Side-chain replacements in a nanobody designed against a Synechococcales acetyltransferase

The starting design is a nanobody (VHH) that sits with all three CDR loops against a helical face of its target, an acetyltransferase from Synechococcales, or possibly one domain of it.

Target sequence: MAEPTLQELQDSIEELEAYRNRLRDDVIAMGKKLKLPQKRIDATVAEHAELQRLEEVLEQLLKQRDTMANA

Starting nanobody: QVQLQESGGGLVQAGDSLRLSCTTSGSINSGFTMGWFRQAPGEEREFGASISRTGYTEYADSVKGRFTISRDNAKNTVYLQMNSLKAEDTAVYYCAASNSLDFRRSSRIDYWGQGTQVTVSS

The two are predicted to dock like this:
């Protein structure tokens, strides 16, 4: 399996981050629409399993990009 | 209308410790990466440290092992514990917040604080 170019990796990071941001914003917006207390909205975001998985993937991609940029 | 307010700067001697705080307003703390940049006279702002909403931390090589970033989301506050300070650490320290996990790049920062001066005398 061929590794991505640095540009391909950067494009993937930006695309996945845009998706993560939309998901987080949707979760927050729903909580506000339901008039949940801010602390409840914060907890929902913090405990959101899909957001956590997306952020873990992003962290790995950022680490990979930084490694490639230094090599 | 997100506002970041730094505190804790001051004049210290080399080898001392100092703790900076940054209090945020609005709903930024639970969703954003928070961190610190610094700017020495005549230089560009440079990345110091960051902490993601889940607690993932990153540090500039120049401060790794001496600085520790932490956050208390219940208090909307981010802390930078600075140990073993050196004259080279003298700078204005800026609290920063970003929607992006790619926090090392100052162009990715969405919100900046006003800055707090840290001066380390030898």
């Amino acid at each position: 399996m061929a590794e991505p170019t640095l540009q391909e990796l950067q494009d993937s990071i930006e695309e996945l981050e845009a998706y993560r941001n939309r998901l987080r914003d949707d979760v927050i917006a729903m909580g506000k629409k339901l008039k949940l207390p801010q602390k409840r909205i914060d907890a929902t975001v913090a405990e959101h399993a899909e957001l956590q998985r997306l952020e873990e993937v992003l962290e790995q991609l950022l680490k990979q990009r930084d490694t490639m940029a230094n090599a | 209308q997100v506002q970041l307010q730094e505190s804790g700067g001051g004049l210290v001697q080399a080898g001392d410790s100092l703790r900076l705080s940054c209090t945020t307003s609005g709903s930024i703390n639970s969703g954003f990466t928070m961190g610190w940049f610094r700017q020495a006279p005549g230089e560009e702002r440079e990345f110091g440290a960051s902490i993601s909403r889940t607690g993932y931390t990153e540090y500039a090589d120049s401060v790794k092992g001496r600085f520790t970033i932490s956050r208390d989301n219940a208090k909307n506050t981010v802390y930078l514990q600075m140990n073993s300070l050196k004259a080279e650490d003298t700078a204005v320290y800026y609290c920063a917040a970003s929607n992006s996990l790619d926090f090392r790049r100052s162009s990715r920062i969405d919100y900046w604080g006003q800055g707090t001066q840290v001066t380390v005398s030898s």

Residues are numbered sequentially along each chain, not by an antibody scheme. All structures and binding changes here are computed predictions, not laboratory measurements.

In CDR1, Ser27 rests on the target's Gln38, and the Gly31 backbone hydrogen-bonds to target Arg20 and Arg24. In CDR2, Arg53 pairs with target Glu55 and Tyr56 lies against target Glu59. CDR3 runs past the target's Arg24, Arg20 and Glu17 to its Leu62 and Arg65. Each mutant is made from, and compared with, the reference: the best design so far, initially the starting one.

Would one expect the CDR3 mutant L101Y to bind less well than the reference?

Result: Yes, weaker binding is expected. Like leucine, Tyr101 lies against target Glu55 and Glu59 and keeps a backbone hydrogen bond to target Glu17. It also reaches target Leu62, which the binder's Asp102 stops touching. The larger ring may crowd its neighbour.

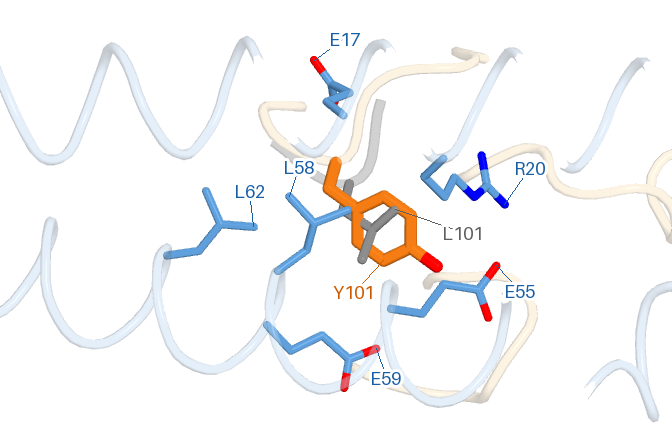
L101Y beside target Glu17, Glu55, Glu59 and Leu62, with the old side chain gray, the new one orange and target residues blue. Each close-up shows one of several predicted models, with close polar atoms joined by dashes; the description keeps to bonds found in a majority of the models.

How does L101K affect the predicted favourability of binding?

Result: It falls sharply. No reliable pose emerges, so the new contacts are unknown. Lysine might seem suited to the nearby target glutamates, but leucine packs against them, probably on their carbon stems, and a charged tip may be costly to bury there.

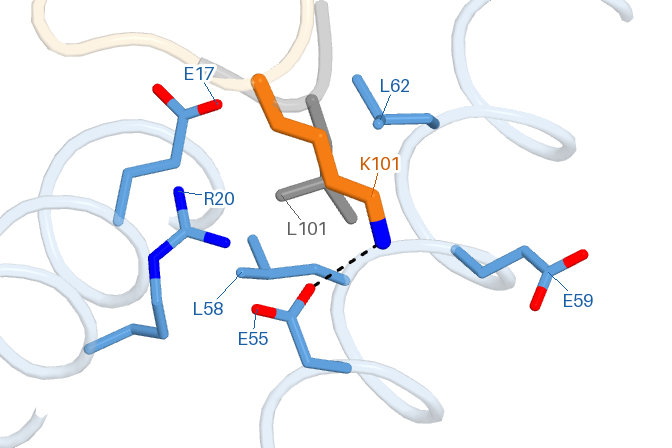
L101K with target Glu17, Glu55, Leu58 and Glu59.

Does S52G, in CDR2, weaken the modelled interaction?

Result: No, it is essentially unaffected. Ser52 only grazes target Glu59, and glycine makes no lasting contact, so there seems little to lose in this pose. The reference stays.

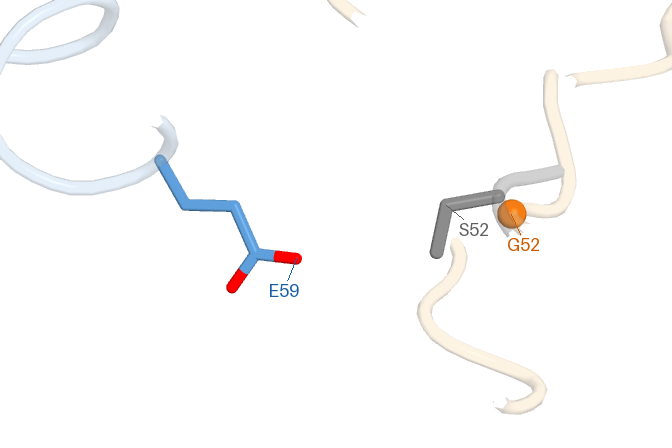
S52G near target Glu59.

Would one expect the CDR2 mutant R53S/T54I to bind less well?

Result: No, comparable binding is expected. Arg53 has a salt bridge to target Glu55, a hydrogen bond to the target's Val45 backbone and packing on target Ala46, but it also lies near the positive target Arg20. Ser53 simply hydrogen-bonds to Glu55, while Ile54 packs on that glutamate, which threonine only brushes. Losses and gains may cancel, and the pair is not kept.

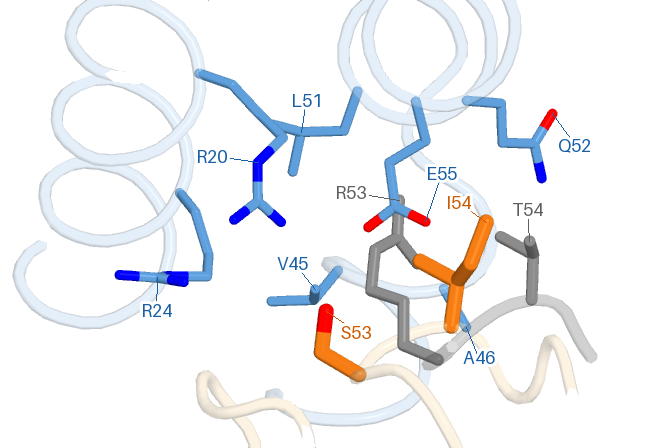
R53S/T54I with target Arg20, Val45, Ala46 and Glu55.

What does N99S, in CDR3, do to the predicted favourability of binding?

Result: It leaves it much the same. Ser99 keeps the backbone hydrogen bond to target Arg20 and loses asparagine's bond to target Arg24, which therefore appears dispensable. The reference stays.

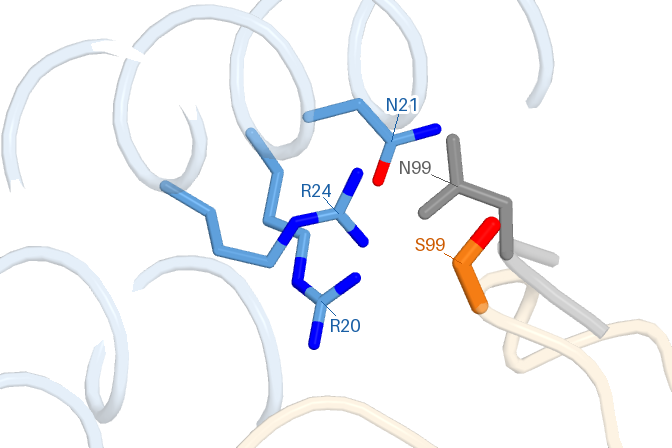
N99S with target Arg20, Asn21 and Arg24.

Does R53K/S100A weaken the modelled interaction?

Result: No, it barely changes. Lys53 retains only the salt bridge to target Glu55. In CDR3, Ala100 rests on target Glu17 where serine makes a hydrogen bond. The binder's Asn99 gains contacts with target Asn21 and Arg24, and its Leu101 with target Arg20, perhaps compensating. Neither replacement is carried forward.

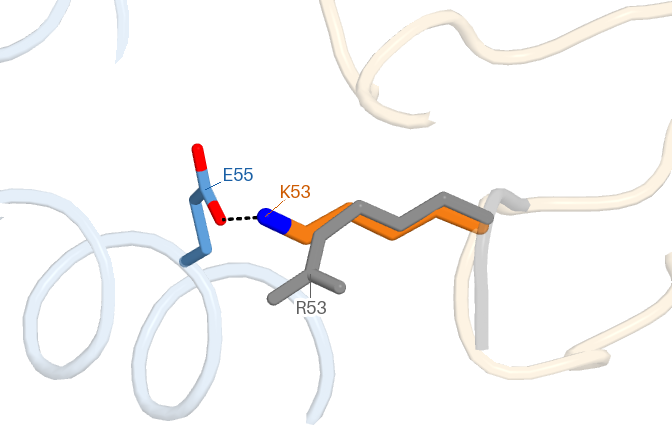
R53K beside target Glu55, with the old binder laid onto the new pose.

Would one expect the CDR1 mutant S30D to bind less well?

Result: No, similar binding is expected. Ser30 hardly reaches target Asp42, and aspartate finds no stable partner. The two acids probably stay far enough apart to avoid a penalty. The reference stays.

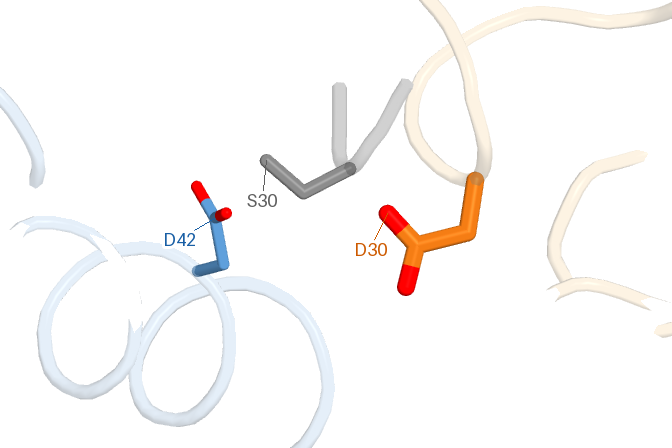
S30D near target Asp42.

How is the predicted favourability of binding affected by Y56W/R108A?

Result: It is about unchanged. Tyr56 packs on target Glu59; Trp56 does too, adding a hydrogen bond to it and reaching target Leu62 and Lys63. Meanwhile, Ala108 in CDR3 gives up arginine's salt bridge to target Glu14. The effects may offset each other, or both may be small. The pair is not kept.

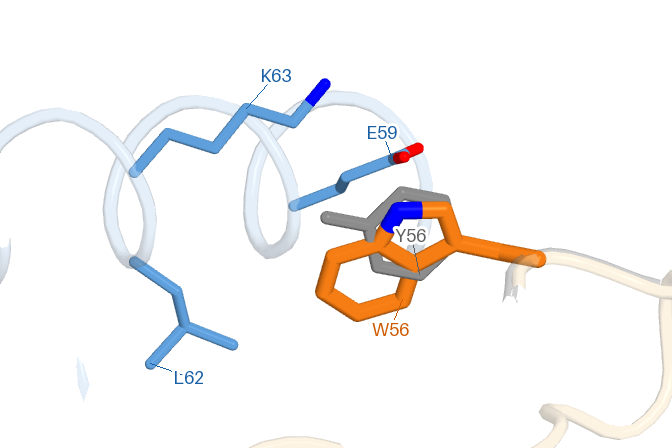
Y56W with target Glu59, Leu62 and Lys63.

Does T54H/D102Y weaken the modelled interaction?

Result: Yes, greatly, and the mutant has no dependable pose. In the reference, Thr54 skims target Glu55 and Glu59, while Asp102 packs on target Leu62 and forms a salt bridge with target Arg65. Losing that charge pair is a plausible cause, but the bulkier His54 could also be responsible.

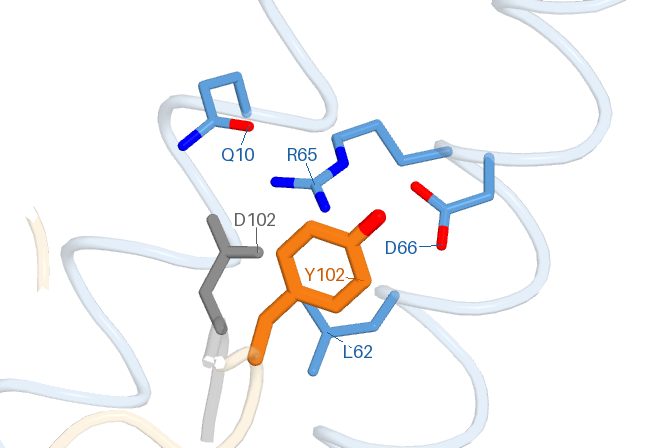
D102Y near target Leu62, Arg65 and Asp66, with the mutant laid onto the earlier design's pose.

Would one expect the CDR1 mutant S27N to bind less well?

Result: No, comparable binding is expected. Serine's packing on target Gln38 gives way to glancing contacts with Gln38 and target Asp42. This edge of the interface seems to contribute little, and the reference stays.

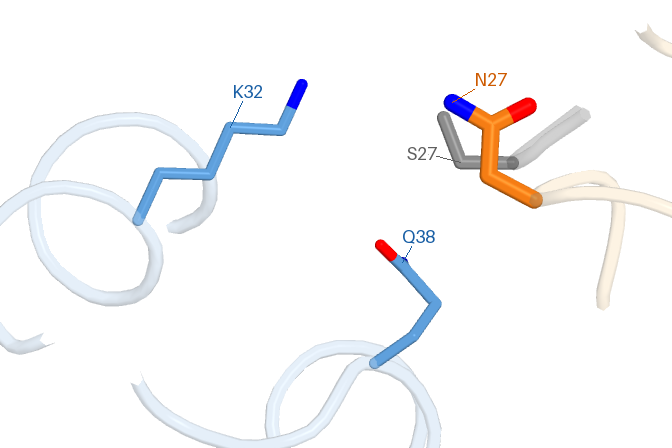
S27N near target Lys32 and Gln38.

How does R53L affect the predicted favourability of binding?

Result: It goes up, and R53L becomes the reference. Leucine gives up the salt bridge but packs on target Val45 and Glu55, and brings no positive charge near target Arg20. The binder's Ser52 and Thr54 now hydrogen-bond to Glu55, and Thr54 also meets target Gln52. Since the Ser53 and Lys53 mutants bring no gain, nonpolar packing and the resettled loop probably matter, beyond the removal of arginine.

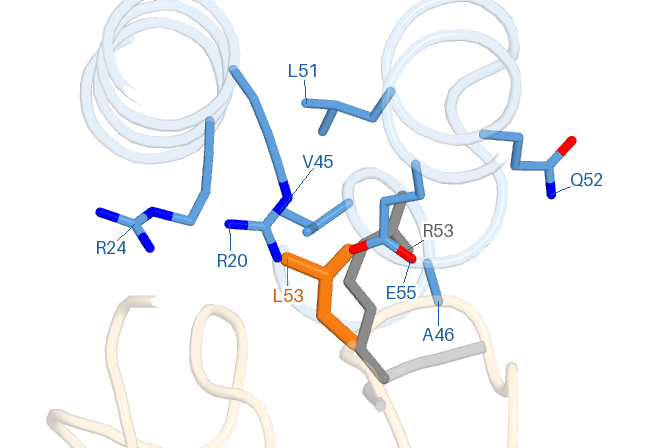
R53L with target Arg20, Val45, Gln52 and Glu55.

Does N99W weaken the modelled interaction?

Result: Yes, it weakens it. Trp99 keeps the backbone bond to target Arg20 and lies against target Arg24 instead of hydrogen-bonding to it. Serine loses that same bond harmlessly in the starting design, so tryptophan's bulk is the likelier problem.

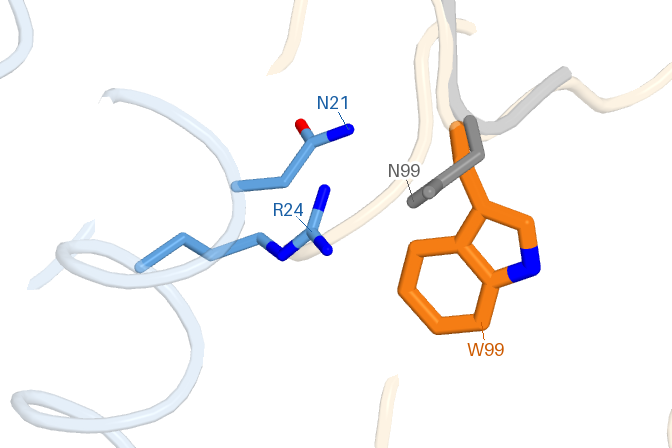
N99W with target Asn21 and Arg24.

Would one expect the R108P mutant to bind less well?

Result: Yes, weaker binding is expected. In this reference Arg108 pairs with target Glu17. Proline loses that salt bridge, and a new one between binder Arg105 and target Asp66 does not make up for it. Because the earlier Ala108 mutant holds level, proline's constraint on the CDR3 backbone may be part of the cost.

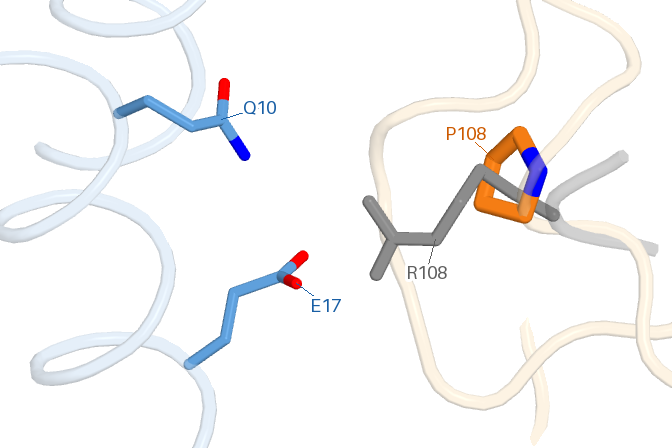
R108P near target Gln10 and Glu17.

What does E58N, in CDR2, do to the predicted favourability of binding?

Result: It raises it. The reference's Glu58 lies close to target Glu59, acid against acid, whereas neutral Asn58 hydrogen-bonds to it. A likely repulsion thus becomes an attraction. E58N joins R53L in the reference.

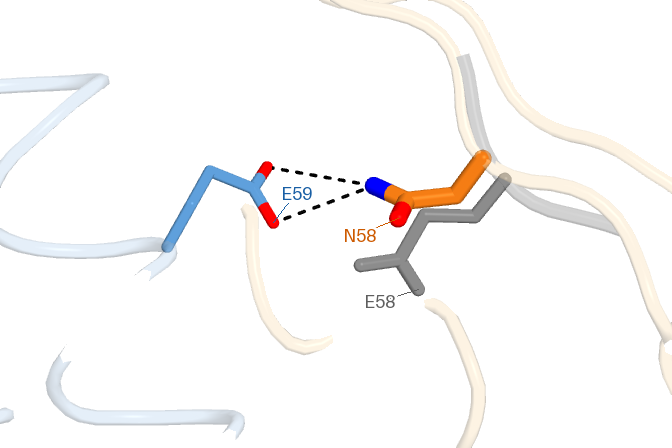
E58N beside target Glu59.

Does T54L weaken the modelled interaction?

Result: Yes, it does. Thr54 now nestles among target Ala46, Leu51, Gln52 and Glu55, hydrogen-bonding to the last. Leu54 trades Leu51 for target Val45 and loses the hydrogen bond, and the binder's Leu53 comes away from Glu55. Isoleucine is tolerated earlier alongside Ser53, when position 54 is only loosely engaged, so the closer fit may be what makes threonine valuable.

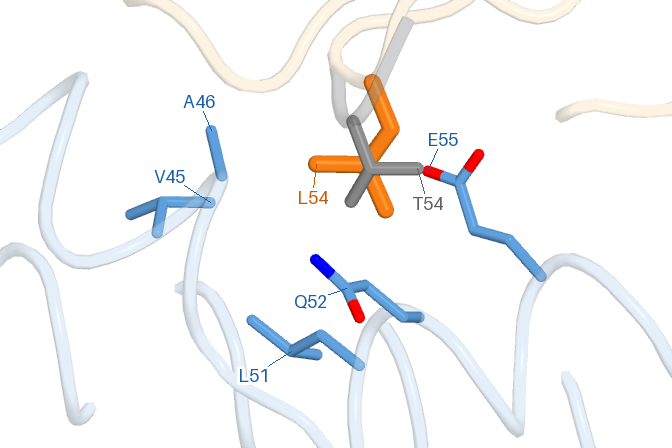
T54L with target Val45, Ala46, Leu51, Gln52 and Glu55.

Would one expect the Y56D/S100Q mutant to bind less well?

Result: Yes, much weaker binding is expected. Asp56 loses tyrosine's packing on target Glu59 and puts a negative charge near target Glu55. Gln100 touches target Glu17 without serine's hydrogen bond, and the binder's Arg108 loses its salt bridge to Glu17, although the binder's Asp102 gains a backbone bond there. Repulsion and disruption of CDR3 could both contribute.

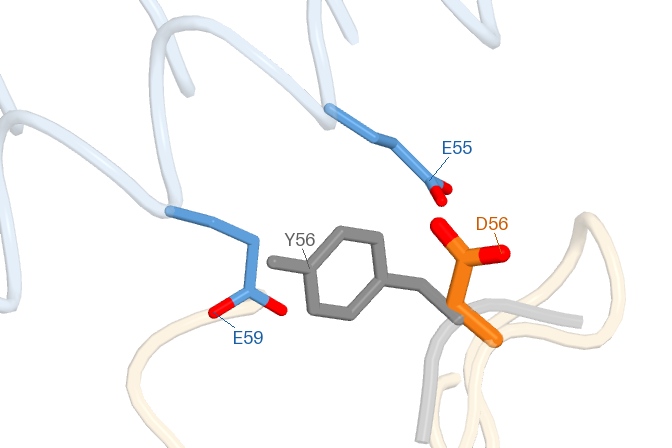
Y56D near target Glu55 and Glu59.

How is the predicted favourability of binding affected by S30F?

Result: It hardly moves. In this reference Ser30 both touches and hydrogen-bonds to target Asp42, and Phe30 keeps only the packing. The position seems to have room for a ring without rewarding it. The reference stays.

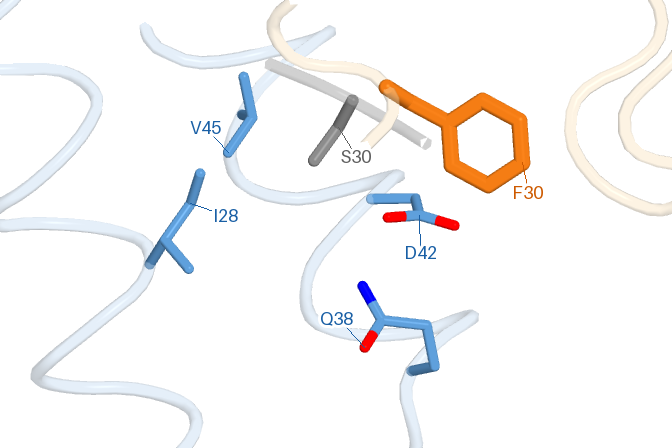
S30F with target Ile28, Gln38, Asp42 and Val45.

Does L53V/Y56V weaken the modelled interaction?

Result: No, the interaction tightens, and both replacements enter the reference. Leu53 touches target Arg24, Val45 and Glu55, while Val53 keeps only Val45. Val56 leaves target Glu59 and lightly brushes target Gln52, Glu55 and Glu56. The binder's Asn58 now packs on Glu59, and its Asn99 gains a backbone bond to Arg24. Smaller side chains may let the loops settle closer, though neither valine can be credited alone.

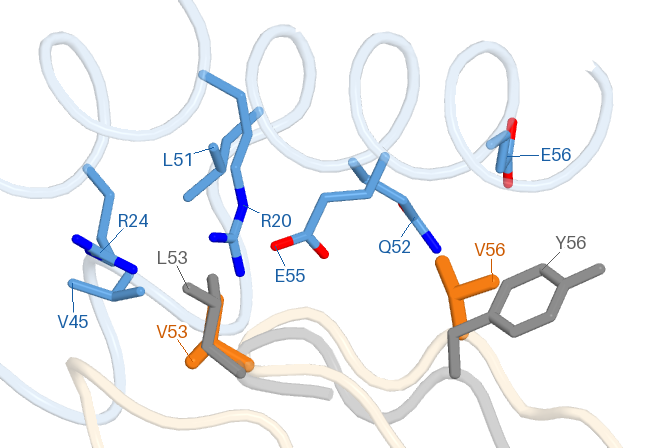
L53V/Y56V with target Arg24, Val45, Gln52, Glu55 and Glu56.

Would one expect the T54M mutant to bind less well?

Result: Yes, far weaker binding is expected. Met54 keeps threonine's packing on target Leu51, Gln52 and Glu55 and adds target Ala46, but both the side-chain and backbone hydrogen bonds to Glu55 disappear. The binder's Asn58 and Asn99 lose their newly gained contacts, and its Ser30 leaves target Val45 while gaining a bond to target Asp42. The long side chain probably pushes the binder out of its close fit.

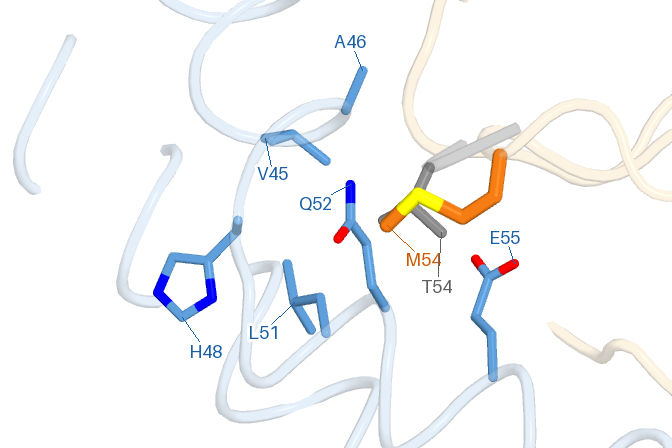
T54M with target Ala46, Leu51, Gln52 and Glu55.

The best design overall is the starting nanobody with R53V/Y56V/E58N, all in CDR2. It is predicted to bind far better than the start, and its interface is modelled with confidence.

Final nanobody: QVQLQESGGGLVQAGDSLRLSCTTSGSINSGFTMGWFRQAPGEEREFGASISVTGVTNYADSVKGRFTISRDNAKNTVYLQMNSLKAEDTAVYYCAASNSLDFRRSSRIDYWGQGTQVTVSS

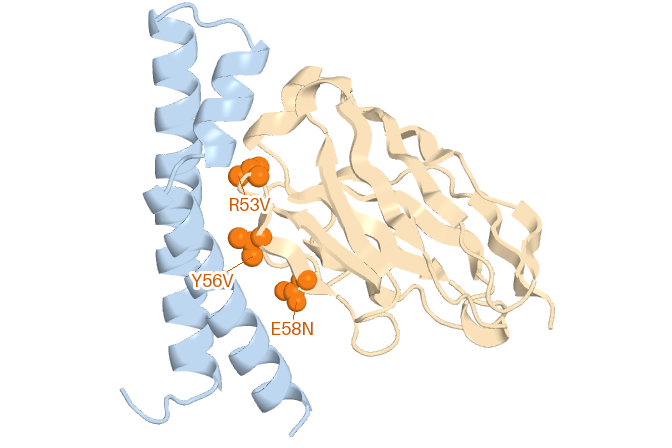
The whole final complex, with the target pale blue, the binder pale orange and side chains that differ from the start as orange spheres.

For this target, the predictions favour a compact, uncharged CDR2 surface. Binder position 53 does best with a nonpolar side chain against target Val45. Threonine suits position 54, packing on target Leu51 and Gln52 and, with Ser52, hydrogen-bonding to target Glu55. Position 56 can be small, with valine favoured in combination with Val53, and position 58 prefers a neutral hydrogen-bond partner for target Glu59.

In CDR3, the predictions favour a modest side chain at 99, near target Arg20 and Arg24, and leucine at 101, against target Glu55 and Leu58. Ser100 and Arg108 engage target Glu17, and Asp102 pairs with target Arg65, although their individual worth is less certain. CDR1 meets target Arg24, Ile28, Asp42 and Val45, but the replacements tried at 27 and 30 make little predicted difference.

The predictions argue against acids facing target Glu55 and Glu59, leucine or methionine at a closely fitted position 54, tryptophan at 99, tyrosine or lysine at 101, and proline at 108. They tend to favour side chains that leave their neighbours' contacts intact over larger ones that merely reach more of the target.